# Shaping an antibody Fv against a Bacteroidota acylphosphatase

The target acylphosphatase: MIFINFIPDHFTPVRSLEEKKLYKITVKGRVQGVGFRYSTLREARRLGICGFVRNMPDGTVYIEAEASSDVLKEFVKWCENGPGYVSSVNTSVYPPAGYSEFSIKH

The starting antibody Fv: VH: QVQLQQSGPRLVRPSQTLSLTCAISGDSVSNIFVEWSWIRQSPSRGLEWLGRTKYGDRLYNEYAVSVKSRITVNPDTSRNQFTLQLNSVTPEDTALYYCARRDPGGPVRGLDYWGQGTLVTVSS VL: QSALTQPASVSGSPGQSITISCTGTSSDIGSSYSVTWYQQHPDKAPKVLLYYVDYRPSGVSSRFSGSKSGNTASLTISGLQAEDQADYHCSSKSISSPAVFGGGTKLTVL

Computed backbone of the complex, before any changes:
Amino acid sequence: MIFINFIPDHFTPVRSLEEKKLYKITVKGRVQGVGFRYSTLREARRLGICGFVRNMPDGTVYIEAEASSDVLKEFVKWCENGPGYVSSVNTSVYPPAGYSEFSIKH
Amino acid sequence: QVQLQQSGPRLVRPSQTLSLTCAISGDSVSNIFVEWSWIRQSPSRGLEWLGRTKYGDRLYNEYAVSVKSRITVNPDTSRNQFTLQLNSVTPEDTALYYCARRDPGGPVRGLDYWGQGTLVTVSS
Amino acid sequence: QSALTQPASVSGSPGQSITISCTGTSSDIGSSYSVTWYQQHPDKAPKVLLYYVDYRPSGVSSRFSGSKSGNTASLTISGLQAEDQADYHCSSKSISSPAVFGGGTKLTVL
């Protein structure tokens, strides 16, 4: 038995699996050619989010964002108010994928 | 504390160019997290967004359809300011002109700092 | 003229509740997450009162609340006070503009 004070050997922190999630986000609207990807890159890095953003052929912006749930919820609010005109933001939640940086994909 | 200080002429003749300047303190015109806008207010139209300039990987400018053919908004990083030029003015361009900052990630998620306003009259 | 329609004026007595409407289209109010209300006292610039339809910035009284249904956003002021006498402007994004405004509503406290 390890001392509970410094390493709880039988304690699985409830938040260790729930604190980090992957959001797959589709942003619809007039969101290409307005600085959305670059703004997303800089906002994600400011918030410590890893993943990527890309323009899709259908005119949408697709984002994969990995961070704690609280950070990701604030990031989705930012996406709803991003450059250009956002008409919808669709989000799906997944287990973390292990991203180590945030990048723009083409 | 962010402050926006406007300057420019208050009387402009029809067909001339209206030019206003918005000097920024407490922030940078090149701040990539915000947008810099011009908005005007008149009794008949209320508030009307005219255009904005935004730094990103390049400069991104957008203008209202109603003025798009006549407007230019230019940032100036060396003076930390941005300008409005509205060409070929008519008396219908008479209004109280504001510059403002839009911070989509900030605590109010919108136009959070405004200049003092400049009443511009377009008259012969 | 205004992209969004507000009543030109509204009045109420101290302590009453009033509601100011802001009606647009499916391409602005209907599909926008970013409905914003501004309060403007005489000779001053507008100040953000509510954002994202119903979020209050720090320092804004809980007497101010917002809602949206279809293409209409609403600002409700409960417990009306003399200091609430001002102009109120709604704003949204639209497909063609990052900011469209209502014509403004003058609130008179009787």
């Amino acid at each position: 038995m390890i001392f509970i004070n410094f390493i709880p050997d039988h304690f699985t922190p409830v938040r260790s699996l729930e604190e980090k999630k992957l959001y797959k986000i589709t942003v619809k609207g007039r969101v290409q050619g307005v600085g959305f990807r670059y703004s997303t890159l800089r906002e994600a890095r400011r918030l410590g989010i890893c993943g990527f953003v890309r323009n899709m052929p259908d005119g949408t912006v697709y984002i994969e964002a990995e961070a704690s749930s609280d950070v990701l919820k604030e990031f989705v609010k930012w996406c709803e108010n991003g450059p250009g005109y956002v008409s919808s933001v669709n989000t799906s939640v997944y287990p973390p994928a292990g991203y180590s940086e945030f990048s723009i994909k083409h | 504390q962010v402050q926006l200080q406007q300057s420019g002429p208050r009387l402009v003749r029809p067909s001339q160019t209206l030019s206003l300047t918005c000097a920024i303190s407490g922030d940078s015109v090149s701040n990539i997290f915000v947008e810099w806008s011009w908005i005007r207010q008149s009794p008949s139209r209320g508030l009307e967004w005219l255009g904005r300039t935004k730094y990103g990987d390049r400069l991104y400018n957008e203008y209202a359809v109603s003025v798009k053919s006549r407007i230019t908004v230019n940032p100036d990083t060396s003076r930390n300011q941005f300008t409005l030029q509205l060409n070929s003015v008519t008396p219908e361009d008479t209004a109280l002109y504001y510059c403002a900052r839009r911070d989509p990630g900030g605590p109010v998620r919108g136009l959070d700092y405004w200049g003092q306003g400049t009443l511009v009259t377009v008259s012969s | 003229q205004s992209a969004l329609t507000q009543p030109a004026s509204v009045s109420g007595s101290p302590g009453q509740s009033i509601t100011i409407s802001c009606t647009g289209t499916s391409s602005d109010i209907g599909s926008s997450y970013s409905v914003t209300w501004y309060q403007q006292h005489p000779d001053k610039a507008p100040k953000v009162l509510l954002y994202y339809v119903d979020y209050r910035p720090s320092g804004v009284s809980s007497r101010f609340s917002g809602s949206k249904s279809g293409n209409t956003a609403s600002l409700t002021i409960s417990g009306l006070q003399a200091e609430d006498q001002a102009d109120y402007h709604c704003s949204s994004k639209s497909i063609s503009s990052p900011a469209v405004f209502g014509g403004g509503t003058k609130l008179t406290v009787l």

The site spans two target loops, G33–G35 and G82–G84, helical residues including Y38, R42, E74, K77 and N81, and strand residues including R30 and Y85. Numbering is sequential along each chain. Binder residues are marked heavy-chain or light-chain, and all others belong to the target.

Every structure and outcome here is computed, and none is measured in an assay. Each step alters the incumbent, the best design so far, and its swaps carry forward only if the variant takes that place.

## The light-chain loops and heavy-chain CDR-H2

Problem: Light-chain S27 hydrogen-bonds to Y85, light-chain Y33 touches E80, S88 and V89, and light-chain K93 rests on Y85 while bonding to the backbone of N81, G82 and G84. What do light-chain S27→F, Y33→K and K93→T do?

Solution: They are predicted to destabilize the complex. The Y85 contacts survive, but the new lysine has no lasting partner and the threonine makes none of the backbone bonds. Those losses probably contribute, though no swap is isolated.

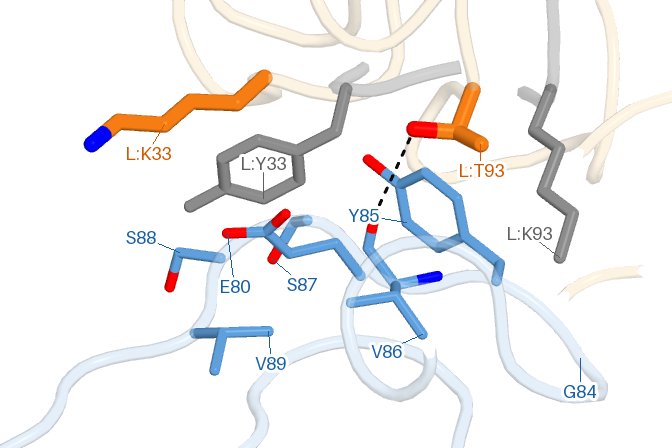
Light-chain K93→T and Y33→K, with old side chains gray, new ones orange, and target residues including E80, Y85 and V89 blue. Each close-up shows one of several predicted models, with close polar atoms joined by dashes; only those that persist from model to model count as bonds in the text.

Problem: Heavy-chain N31 has no stable contact, heavy-chain Y60 lies against V34 and G35, and light-chain Y33 meets E80, S88 and V89. How do heavy-chain N31→Y and Y60→F fare with light-chain Y33→F?

Solution: The predicted loss is large. The variant cannot be placed reliably on the target, so contacts offer no explanation.

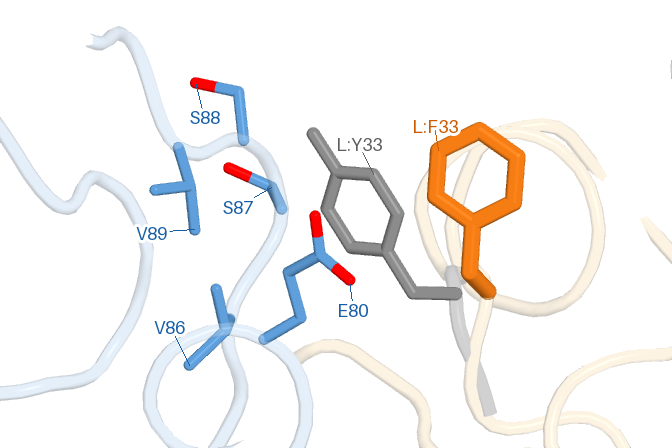
Light-chain Y33→F, overlaid on the earlier pose near E80, S88 and V89.

Problem: Light-chain Y55 leans on K77. What if light-chain Y55→R accompanies the same heavy-chain Y60→F and light-chain Y33→F?

Solution: This variant scores above the incumbent and replaces it. In a shifted pose, heavy-chain F60 meets V34 and G84, while light-chain F33 meets K77 and bonds through its backbone to E80. Light-chain R55 forms a salt bridge with E74, which may outweigh repulsion from nearby K77, but the gain belongs to the three swaps together.

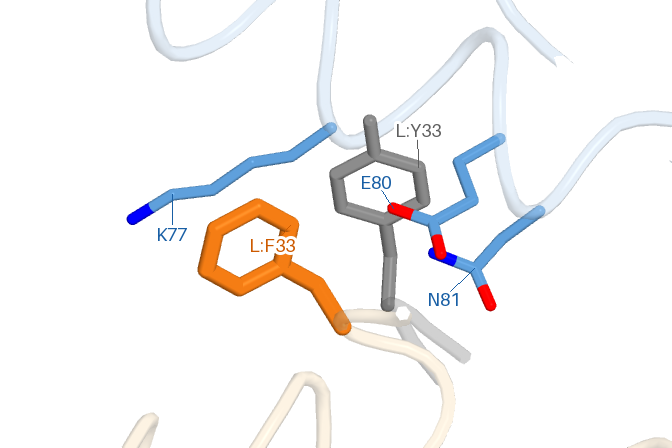
Light-chain Y33→F near K77, E80 and N81, with the old binder overlaid on the new pose.

Problem: Heavy-chain K54 now contacts V34 and P83, heavy-chain G56 grazes G33–G35, and light-chain Y52 rests on K77 and N81. What follows from heavy-chain K54→P and G56→T with light-chain Y52→H?

Solution: The result is a predicted loss. The threonine reaches G35 and the histidine bonds to N81, but the pose moves, breaking hydrogen bonds from heavy-chain R52 to G84 and heavy-chain D57 to G33. Adding proline and removing glycine may restrict the loop's shape.

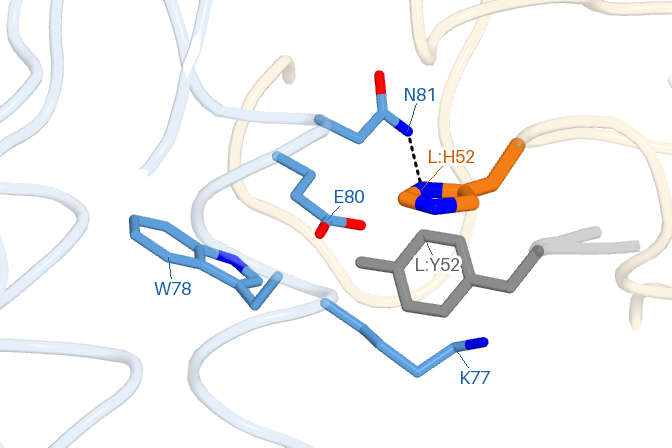
Light-chain Y52→H beside K77, W78, E80 and N81.

Problem: Heavy-chain Y55 only brushes V34. What does heavy-chain Y55→V do alone?

Solution: It is predicted to stabilize the complex and is kept. The valine has no persistent contact, yet heavy-chain E35 gains a bond to the G84 backbone, heavy-chain F60 reaches R30, and light-chain Y52 reaches W78. The benefit seems indirect, perhaps because a smaller side chain lets the loops settle.

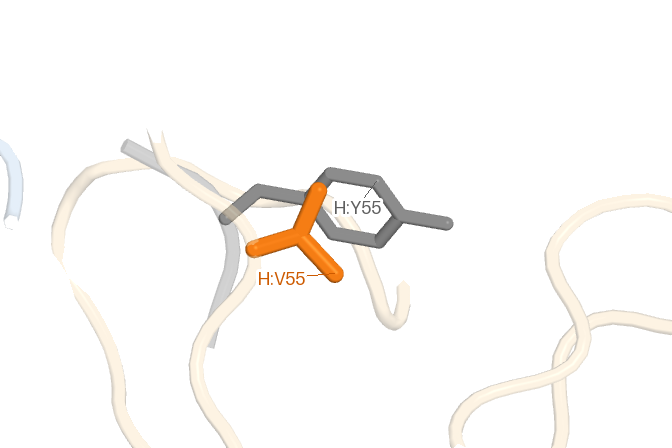
Heavy-chain Y55→V, with no target residue close enough to draw.

## The loops facing the target's helices

Problem: Heavy-chain I32 sits against Y38, heavy-chain D103 pairs with R42, and light-chain S96 skims Y85. How do heavy-chain I32→G and D103→E fare with light-chain S96→E?

Solution: They score far below the incumbent. The pose shifts, the salt bridge moves to R46, and bonds to G33 and G84 disappear. Glycine offers Y38 little surface, and the longer heavy-chain acid may pull the interface out of register.

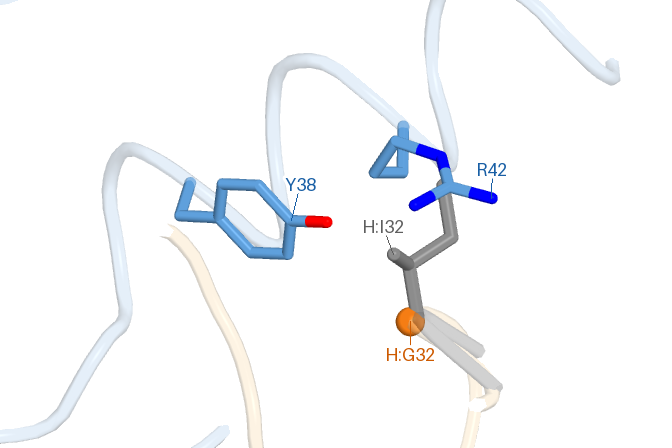
Heavy-chain I32→G near Y38 and R42, with the old binder overlaid on the new pose.

Problem: Heavy-chain E35 bonds to G84, heavy-chain G106 grazes R42, and light-chain F33 lies against K77. What comes of heavy-chain E35→L and G106→E with light-chain F33→G?

Solution: They are predicted to destabilize the complex severely. No dependable pose emerges, and removing a hydrogen bond and an aromatic contact together is only a possible cause.

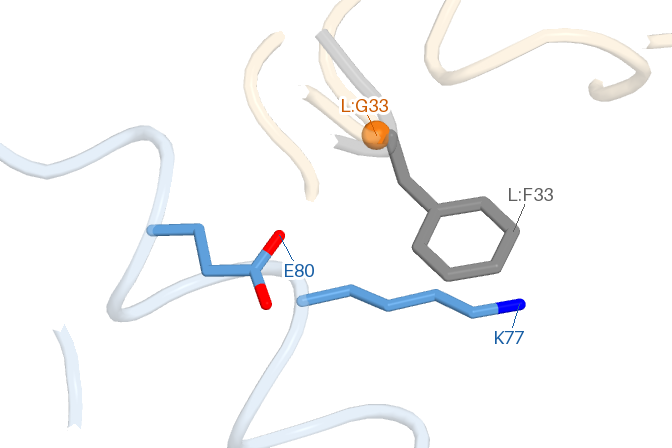
Light-chain F33→G, overlaid on the earlier pose near K77 and E80.

Problem: Light-chain S31 has no lasting target contact in the incumbent. What is the effect of light-chain S31→G?

Solution: It brings a predicted loss. Glycine also makes no steady contact, and light-chain Y52 slips off W78. The local contacts do not explain the result.

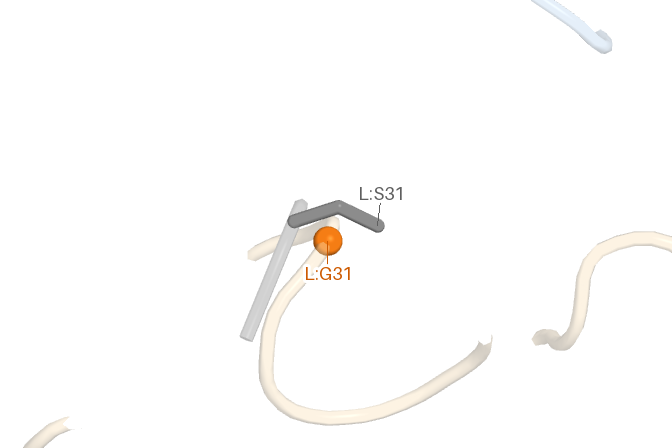
Light-chain S31→G, with no target residue within drawing range.

Problem: Heavy-chain D103 pairs with R42, light-chain Y52 covers K77, W78 and N81, and the light-chain S94 backbone bonds to Y85. What about heavy-chain D103→S with light-chain Y52→V and S94→Y?

Solution: The variant scores far below the incumbent, and its placement is uncertain. Giving up both a charge pair and a broad ring may be responsible.

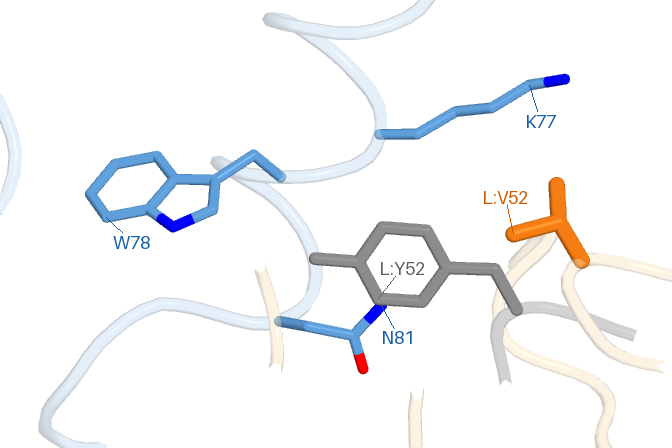
Light-chain Y52→V beside K77, W78 and N81.

Problem: Light-chain S34 makes only glancing contact with N81. What does the longer side chain of light-chain S34→K bring?

Solution: A large predicted loss follows. The lysine presses against E80 and N81 and bonds to the E80 backbone, while light-chain Y52 loses W78. Crowding, or the cost of burying a charge, plausibly outweighs the added contacts.

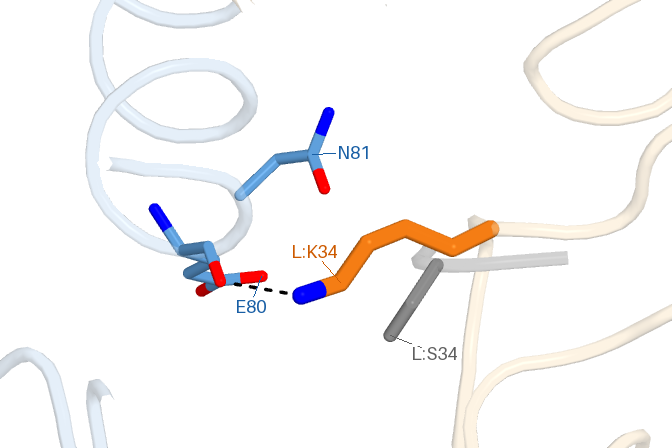
Light-chain S34→K beside E80 and N81.

Problem: Light-chain S34 skims N81, light-chain Y52 covers K77, W78 and N81, and light-chain S96 brushes Y85. How do light-chain S34→E, Y52→L and S96→W compare?

Solution: They score far below the incumbent, with no trustworthy pose. This fits a preference for a small residue and a tyrosine beside N81, without isolating either.

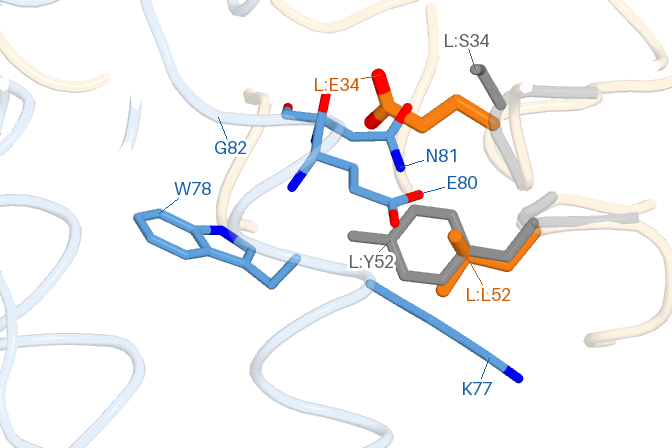
Light-chain Y52→L and S34→E, overlaid on the earlier pose near K77, W78, E80 and N81.

## The target's glycine-rich loops and their flanks

Problem: Heavy-chain F60 touches R30, V34 and G84, light-chain S32 grazes E80, and light-chain K93 lies along Y85 while bonding to the E80 and V86 backbone. What do heavy-chain F60→V and light-chain S32→H and K93→H do?

Solution: They are predicted to destabilize the complex greatly. The valine scarcely reaches G33, and light-chain H93 keeps Y85 but loses the backbone bonds. Both replacements probably lack the necessary reach.

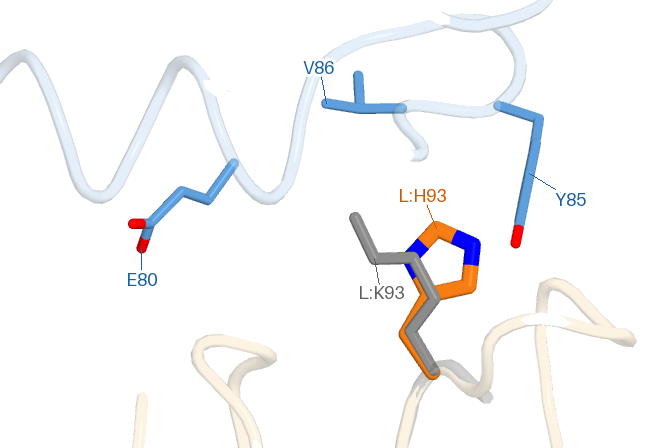
Light-chain K93→H beside E80, Y85 and V86.

Problem: Heavy-chain F33 spans Y38, S39 and R42, heavy-chain R109 pairs with E43 near R46, and light-chain S34 skims N81. What follows from heavy-chain F33→W and R109→E with light-chain S34→Q?

Solution: The predicted loss is large, and no reliable pose is found. Repulsion between the new glutamate and E43 could contribute, as could added bulk at the other positions.

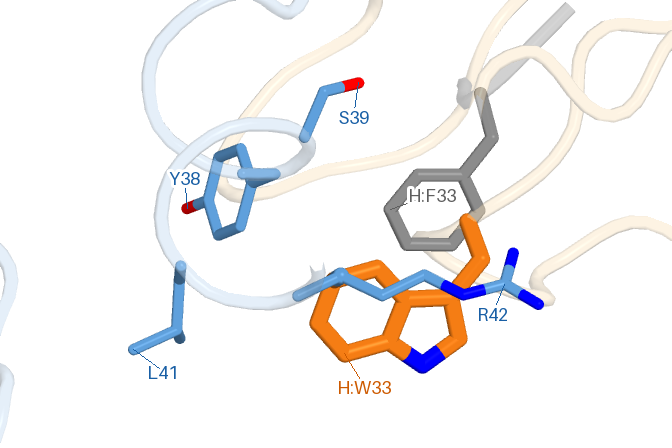
Heavy-chain F33→W beside Y38, S39, L41 and R42.

Problem: Heavy-chain K54 rests on V34, while heavy-chain L59 and light-chain V53 have no stable contacts. How do heavy-chain K54→G and L59→P fare with light-chain V53→D?

Solution: They give a predicted gain and join the incumbent. Among the new residues, only the aspartate even brushes the target, at K77. However, heavy-chain D57 adds bonds to the V34 and G35 backbone, and heavy-chain R52 settles against G84. Light-chain R55 no longer sits close to the like-charged K77. A reshaped CDR-H2 and eased repulsion may offset some lost phenylalanine packing, though no single swap can take credit.

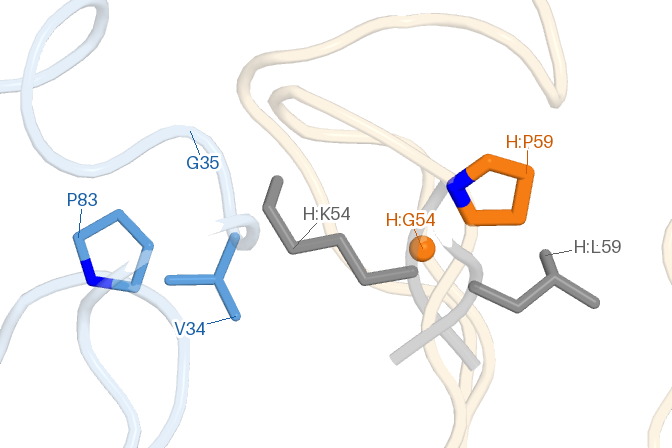
Heavy-chain K54→G and L59→P near V34, G35 and P83.

Problem: Heavy-chain F33 spans Y38, S39 and R42, heavy-chain R109 pairs with E43, and light-chain Y52 rests on K77 and N81. What about heavy-chain F33→L and R109→Q with light-chain Y52→D?

Solution: This set scores far below the incumbent. Leucine keeps Y38 and R42, but the E43 salt bridge vanishes, the aspartate finds no partner, and bonds to G84 break. New hydrogen bonds elsewhere apparently cannot compensate.

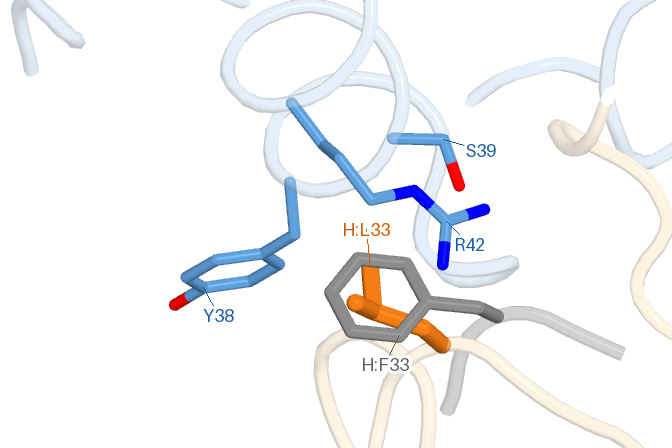
Heavy-chain F33→L beside Y38, S39 and R42.

Problem: Heavy-chain R58 lightly touches G33. What does heavy-chain R58→N do?

Solution: It scores about level, so the incumbent stays. The asparagine makes a backbone-to-backbone bond with G33 as heavy-chain D57 loses its bond to V34, suggesting an even trade.

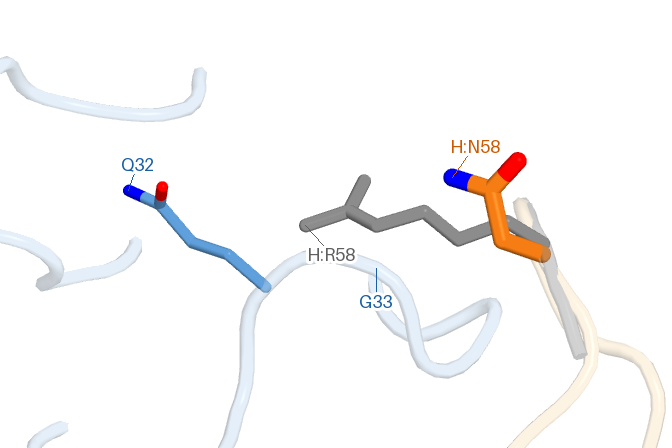
Heavy-chain R58→N beside Q32 and G33.

## Light-chain CDR-L2 and the rim

Problem: Light-chain Y52 lies against K77 and N81. What happens with light-chain Y52→Q alone?

Solution: It is predicted to destabilize the complex sharply. Glutamine merely grazes K77, W78 and N81, and heavy-chain D57 loses its V34 bond. Tyrosine's broad ring probably supplies packing that smaller side chains cannot, consistent with the losing combinations containing histidine, valine, leucine or aspartate here.

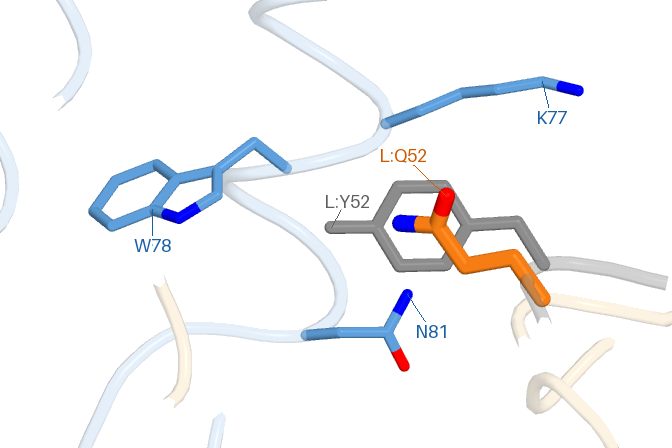
Light-chain Y52→Q beside K77, W78 and N81.

Problem: Heavy-chain P107 and light-chain S31 and S96 all lack persistent contacts. What comes of heavy-chain P107→G with light-chain S31→G and S96→E?

Solution: The prediction is essentially unchanged, and the incumbent remains. None of the replacements engages the target. Since light-chain S31→G alone scores below an earlier incumbent, its effect seems to depend on context.

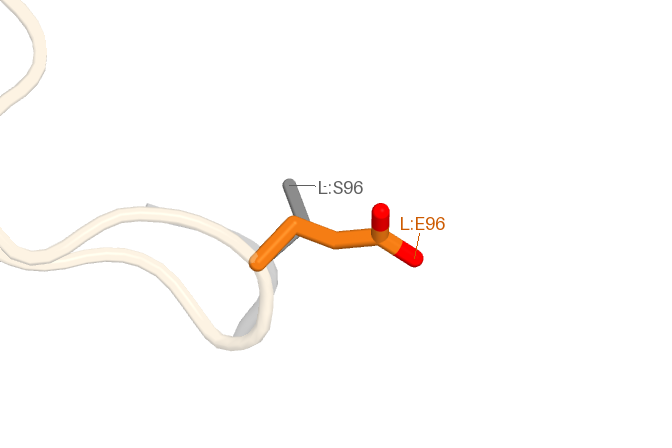
Light-chain S96→E, with no target residue near enough to show.

## The whole interface

The best design carries heavy-chain K54→G, Y55→V, L59→P and Y60→F with light-chain Y33→F, V53→D and Y55→R. It scores far above the start, and its interface is modelled with confidence.

Its sequence: VH: QVQLQQSGPRLVRPSQTLSLTCAISGDSVSNIFVEWSWIRQSPSRGLEWLGRTGVGDRPFNEYAVSVKSRITVNPDTSRNQFTLQLNSVTPEDTALYYCARRDPGGPVRGLDYWGQGTLVTVSS VL: QSALTQPASVSGSPGQSITISCTGTSSDIGSSFSVTWYQQHPDKAPKVLLYYDDRRPSGVSSRFSGSKSGNTASLTISGLQAEDQADYHCSSKSISSPAVFGGGTKLTVL

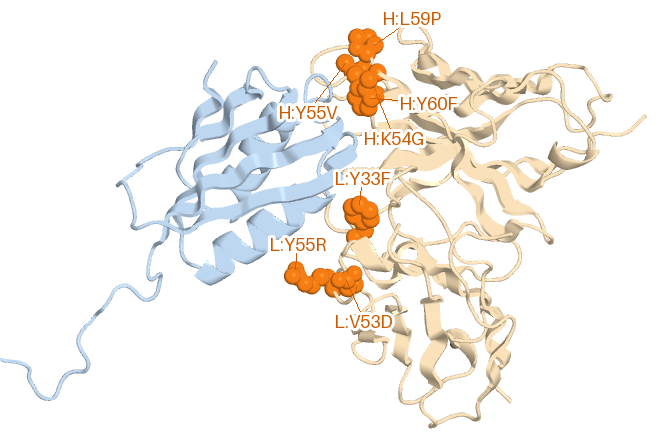
The final complex, with the target pale blue, the binder pale orange, and side chains that differ from the start as orange spheres.

Against the target's helices, the predictions favor aromatic packing flanked by complementary charges. Light-chain Y52 on K77 and N81 has the clearest support, alongside a small light-chain S34 that bonds to N81. Heavy-chain I32 and F33 cover Y38, while salt bridges join heavy-chain D103 to R42, heavy-chain R109 to E43, and light-chain R55 to E74, though the evidence for these comes from combined swaps.

Around the glycine-rich loops, the predictions favor polar side chains that reach exposed backbone: heavy-chain D57 at G33–G35, heavy-chain E35 and R52 at G84, heavy-chain R102 at N81 and G82, and light-chain K93 at E80 and V86. Small residues at heavy-chain positions 54 and 55, specifically glycine and valine, appear to support this network indirectly.

The predictions argue against replacing light-chain Y52, putting a long or charged side chain at light-chain position 34, and making combined swaps that sacrifice the bonds to the target's backbone.